The target was an odorant binding protein from Dendrolimus.

Target sequence: MKIQIVVLFSILVVVSRAERTPYHLPEKETENLLQVGSQCLTETNVPTETWDAIKKDKYEHDDIYKKFLFCMMTKLEFVDDQGHPIKNKLYGTFKEDDLKKVIDKCGADPKGDTPVDVTYSFYKCCIDNTNIRIAI

Starting minibinder sequence: DPLIDPEEMKRMAEQTLKDAFSPDKSKEERNRMLDEFQSLIQEQKEQAKEQGNMEAKEKFRKIFYEFNDKAIENLRELQKQQ

All the structures and outcomes we describe were predicted by computation, and none was measured.

We began with F64V and R76D. On the binder's third helix, F64 lay against target E31, and R76 against target T48. The pair was predicted to be severely damaging. No reliable bound arrangement emerged, and we could not divide the blame between the smaller side chain and the reversed charge.

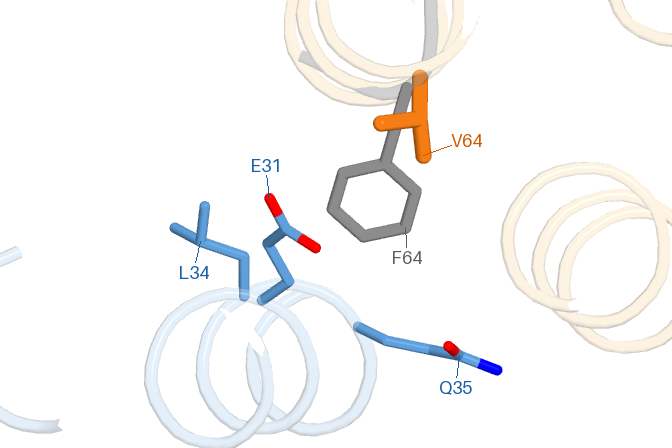
F64V laid onto the parent's pose near target E31, L34 and Q35, with the old side chain gray, the new one orange and target residues blue. Here and below, any dashes link polar atoms that lie close in one sampled model; the description keeps to bonds found in a majority of the models.

K45M, on the binder's second helix, replaced a lysine that formed salt bridges with target E27 and E31. Predicted binding was far weaker, with no dependable pose. Methionine is long but uncharged, so this acidic patch probably needed the positive charge.

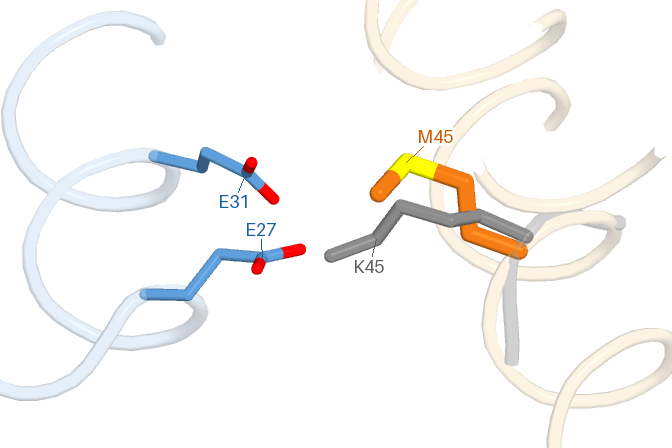
K45M laid onto the parent's pose near target E27 and E31.

Next came R61L with F64H. Binder R61 paired with those same glutamates, while F64 touched target E31. Predicted affinity was much lower, and the binder could not be placed reliably. Losing either the charge or the hydrophobic ring could have been responsible.

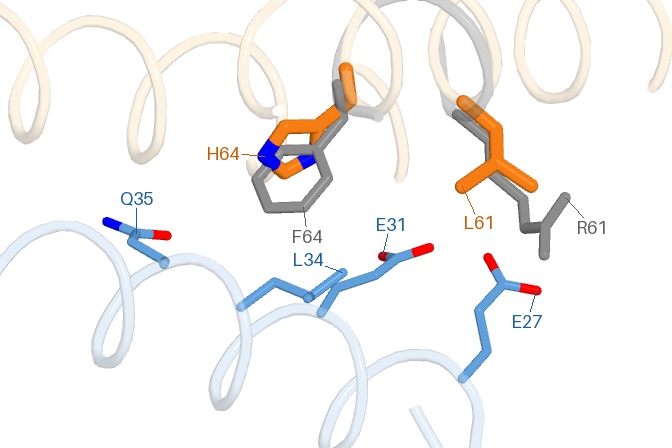
R61L and F64H laid onto the parent's pose near target E27, E31, L34 and Q35.

Then we had Q42K with L75H. Binder Q42 hydrogen-bonded to target E31, and binder L75 rested against target L41, T42 and T48. Predicted binding was improved, and this mutant became the parent. K42 now hydrogen-bonded to target Q35, H75 touched target T42, and binder R61 and Y65 lost contacts with target E31. Extra positive charge near the acidic patch may have helped, but neither mutation was isolated.

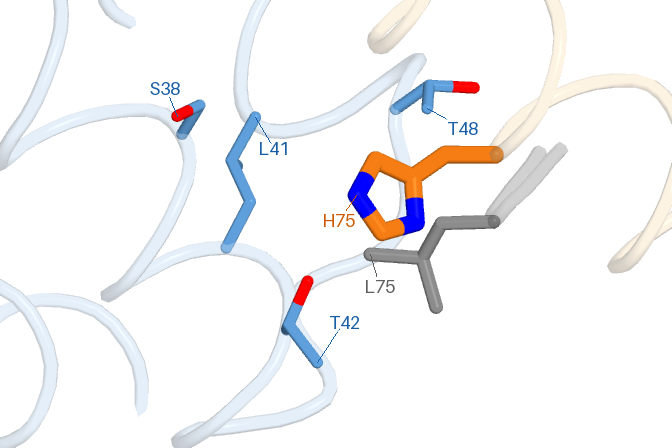
L75H beside target S38, L41, T42 and T48.

F64S removed a ring that, in this parent, covered target E31 and L34. It was predicted to be deleterious. Serine made no lasting contact, and binder D35 and Q38 lost hydrogen bonds to target Q35 and S38. The ring's nonpolar bulk probably helped seat both binder helices.

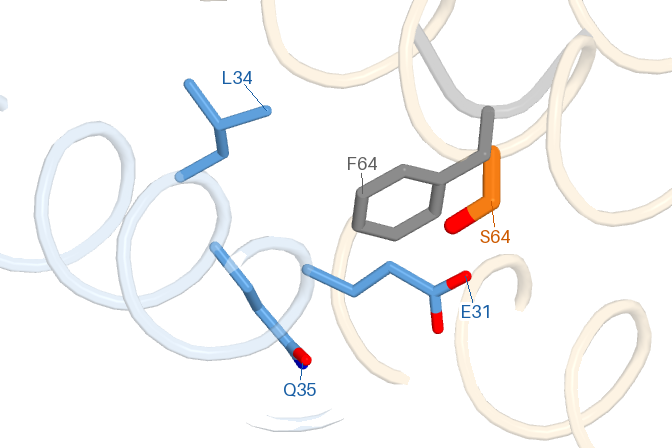
F64S beside target E31, L34 and Q35.

F64Y and Y65R changed neighboring binder rings that both contacted target L34. Predicted binding was sharply reduced, leaving no trustworthy pose. A hydroxyl and a charge may have suited the leucine poorly, though their effects could not be separated.

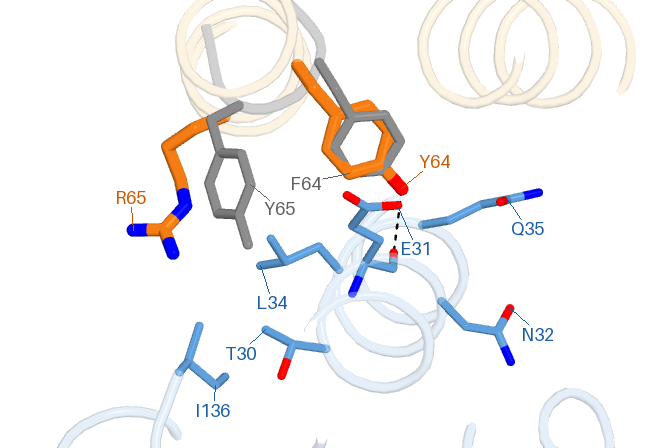
F64Y and Y65R near target T30, E31, N32, L34, Q35 and I136.

K45L came with N68Q. Binder K45 bridged to target E27 and E31, whereas N68, on the third helix, only grazed target L34 and S38. The mutant was predicted to be highly damaging, and its placement was uncertain. The lost charge could have sufficed, as with K45M, so we learned little about N68Q.

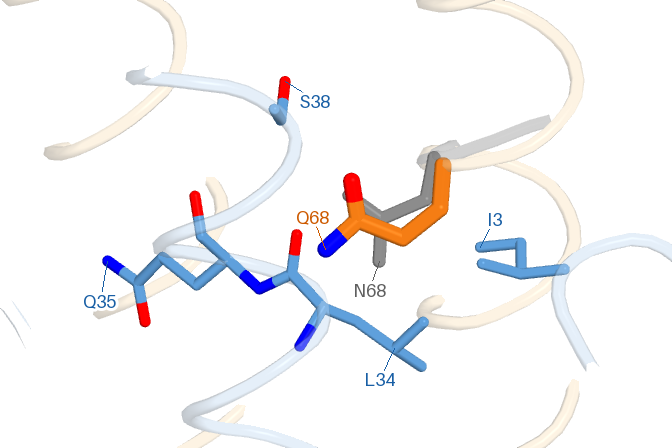
N68Q near target I3, L34, Q35 and S38.

Farther along that helix were I72V and R76H. Binder I72 touched target L41 and W51, while R76 lay against target T48 and formed a salt bridge with target D52. Together they were predicted to be neutral, and we kept the parent. Valine retained only L41, and histidine hydrogen-bonded to T48 but gave up D52. That salt bridge was apparently dispensable, or was offset by new contacts.

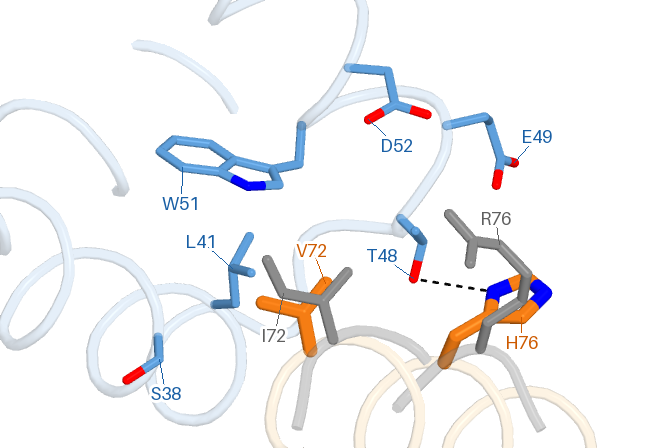
I72V and R76H among target S38, L41, T48, E49, W51 and D52.

Q38F, on the second helix, replaced a glutamine that leaned against target Q35 and hydrogen-bonded to target S38. Predicted binding was much stronger, and this became the parent, retaining Q42K and L75H. The ring lay against both target residues, and binder K27 gained a hydrogen bond to the backbone of target T42. Polar residues also offer surface to pack against, and covering it was probably worth more than the glutamine's hydrogen bond.

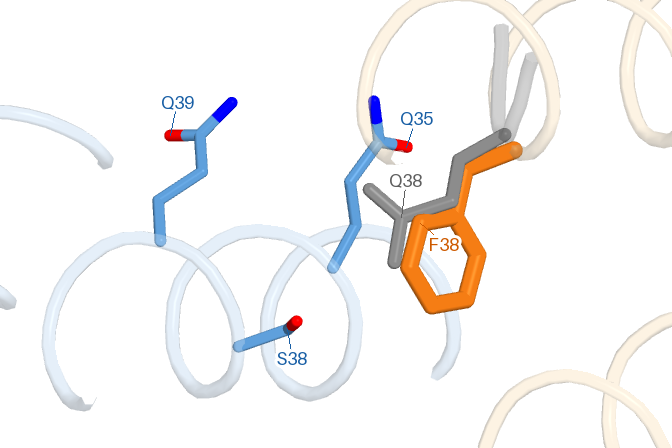
Q38F beside target Q35, S38 and Q39.

We turned to E46Y with R76Y. Binder E46, on the second helix, formed a salt bridge with target K28, and R76 touched target T48. Predicted affinity was lower. Y76 reached target W51 as well as T48, but Y46 found no stable partner, and binder K27 lost its hydrogen bond. The missing salt bridge was a plausible cause, though not an isolated one.

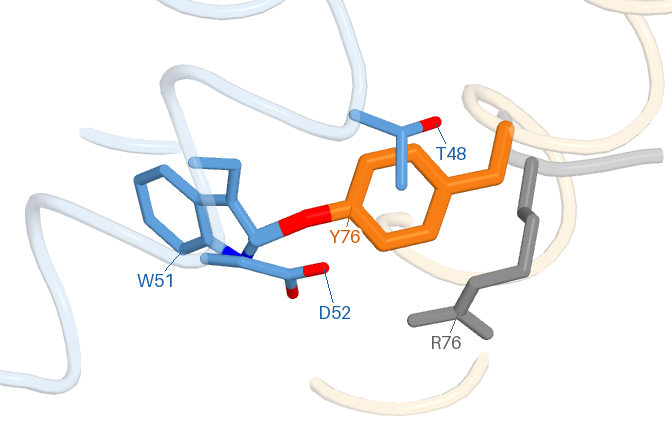
R76Y beside target T48, W51 and D52.

F38I exchanged the binder ring covering target Q35 and S38 for a branched side chain. It was predicted to be strongly deleterious. Isoleucine contacted only Q35, and binder D35 lost a backbone hydrogen bond with that residue. Hydrophobicity alone was seemingly not enough here.

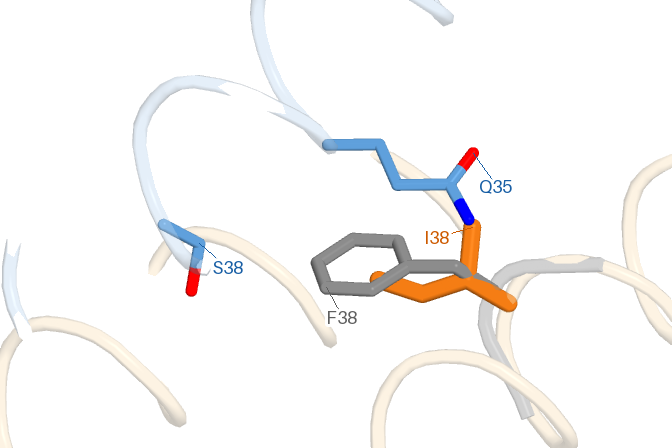
F38I beside target Q35 and S38.

E28Q neutralized a second-helix binder residue with no persistent target contact. Predicted binding was essentially unchanged, and the parent stayed. The glutamine also made no lasting contact, which probably explained the indifference.

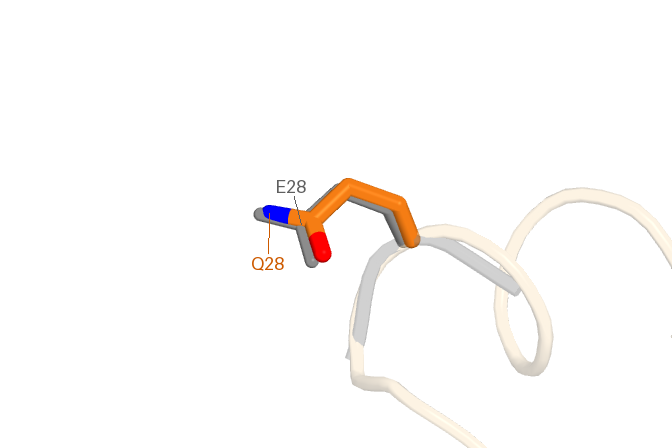
E28Q, with no target residue close enough to be drawn.

D35S shortened a binder residue that hydrogen-bonded to target Q35 and Q39. Predicted binding was weaker. Serine held only Q39, and binder K27 and N31 lost hydrogen bonds around target Q39 and T42. The carboxylate, able to accept several hydrogen bonds, likely organized this stretch of the interface.

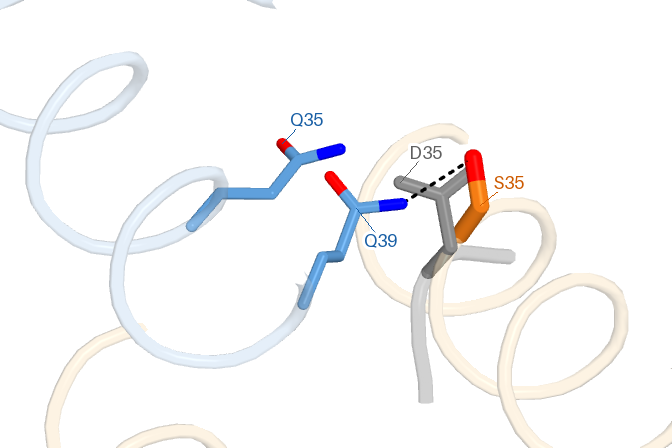
D35S beside target Q35 and Q39.

D35S then appeared with H75L, which restored the original leucine where binder H75 only brushed target S38, L41, T42 and T48. Predicted binding was reduced. Leucine settled against target L41 and T48, while serine scarcely reached the aspartate's partners, target Q35 and Q39. Since D35S alone had also lowered predicted binding, leucine's own effect remained unclear.

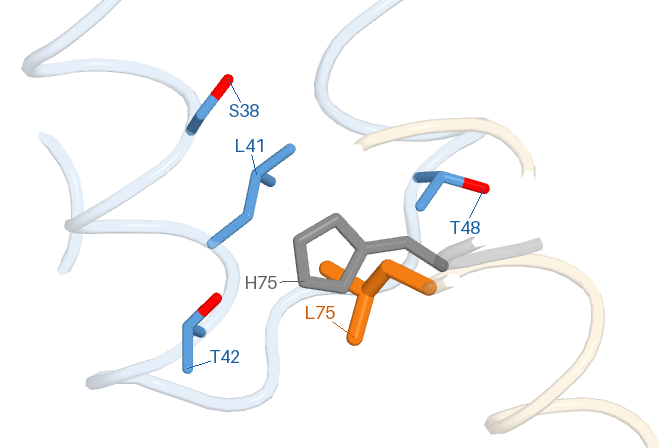
H75L beside target S38, L41, T42 and T48.

N31L replaced a second-helix asparagine that hydrogen-bonded to target T42 and the backbone of target Q39. It was predicted to be tolerated, without displacing the parent. Leucine nestled against target Q39, T42 and E43, and the hydrogen bond from binder K27 moved to the E43 backbone. Packing apparently compensated for the lost polar contacts.

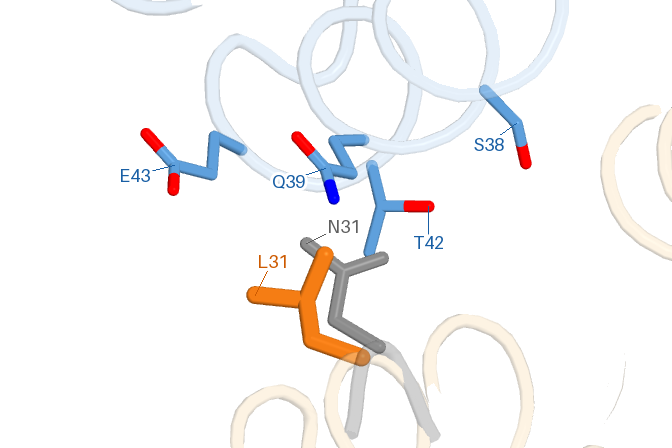
N31L beside target S38, Q39, T42 and E43.

Q79R, near the binder's C-terminus, altered a glutamine that touched target P47 and hydrogen-bonded to the backbone of target V46 and T48. Predicted affinity was lower. Arginine kept P47 but bonded to target N45 instead. Glutamine's amide, both donor and acceptor, probably matched this backbone better.

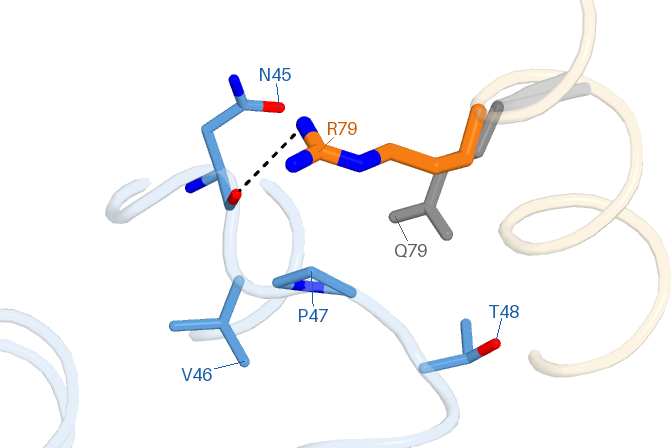
Q79R beside target N45, V46, P47 and T48.

H75F put a nonpolar ring where the binder's histidine lightly touched target S38, L41, T42 and T48. It was predicted to be deleterious. Phenylalanine made firmer contact with target L41 and T42, so the contacts did not explain the decline.

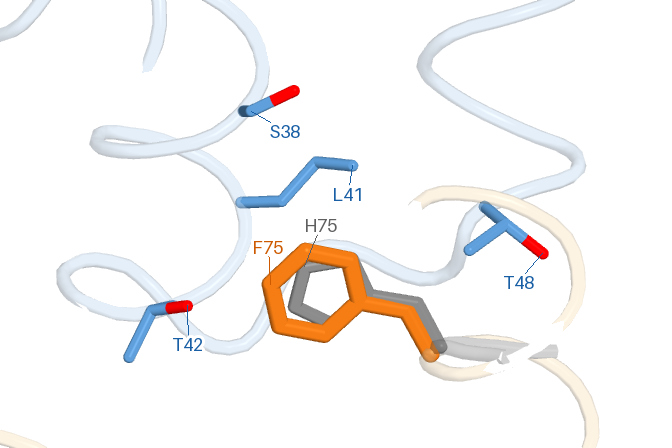
H75F beside target S38, L41, T42 and T48.

F38W enlarged the binder ring lying over target Q35 and S38. Predicted binding was far weaker. Tryptophan touched both, but binder D35 lost its backbone hydrogen bond with target Q35, as it had with isoleucine. Phenylalanine's size and shape probably let it cover this spot without disturbing that bond.

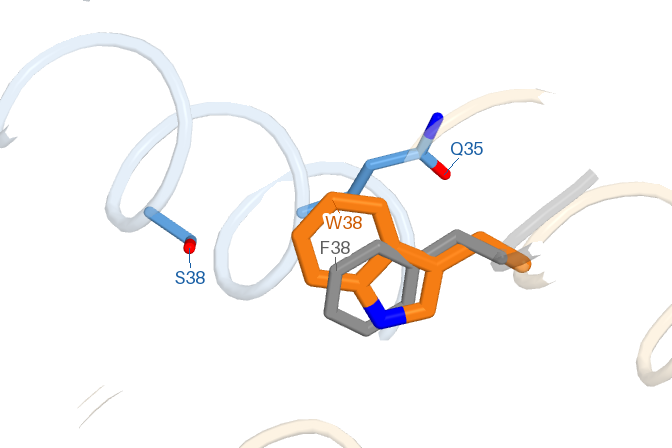
F38W beside target Q35 and S38.

The best design overall therefore carried Q38F, Q42K and L75H. Its predicted binding was much stronger than the starting design's, and its interface was modelled with confidence.

Final sequence: DPLIDPEEMKRMAEQTLKDAFSPDKSKEERNRMLDEFFSLIKEQKEQAKEQGNMEAKEKFRKIFYEFNDKAIENHRELQKQQ

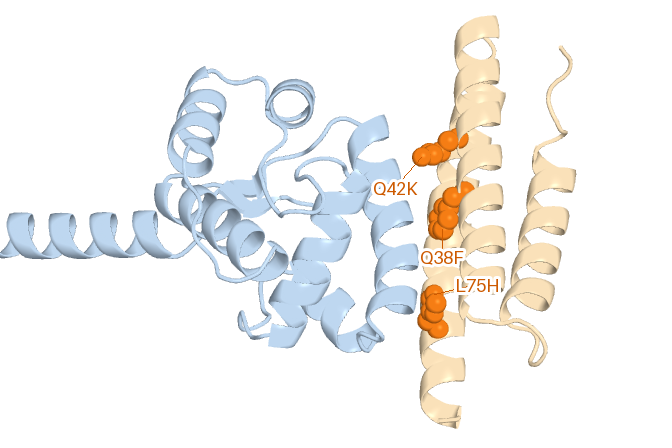
The final complex, with the target pale blue, the binder pale orange and the side chains that differ from the start as orange spheres.

So what did this target want? The predictions favored phenylalanine at binder position 38, over target Q35 and S38, and beside it binder D35, bonding to target Q35 and Q39. They favored a positive charge at binder K45, facing target E27 and E31, with binder K57 and R61 also near E27. They favored the ring of binder F64 over target E31 and L34, and the amide of binder Q79 against the backbone of target V46 and T48. Binder K42 and H75 were favored as a pair, and E46, R61 and Y65 seemed worth keeping, although they were changed only alongside other residues.

There was room for conservative changes at binder position 28 and at 72 and 76 together, and for leucine at 31. The predictions argued against removing the charge at binder position 45, serine at 35 or 64, isoleucine or tryptophan at 38, phenylalanine at 75 and arginine at 79.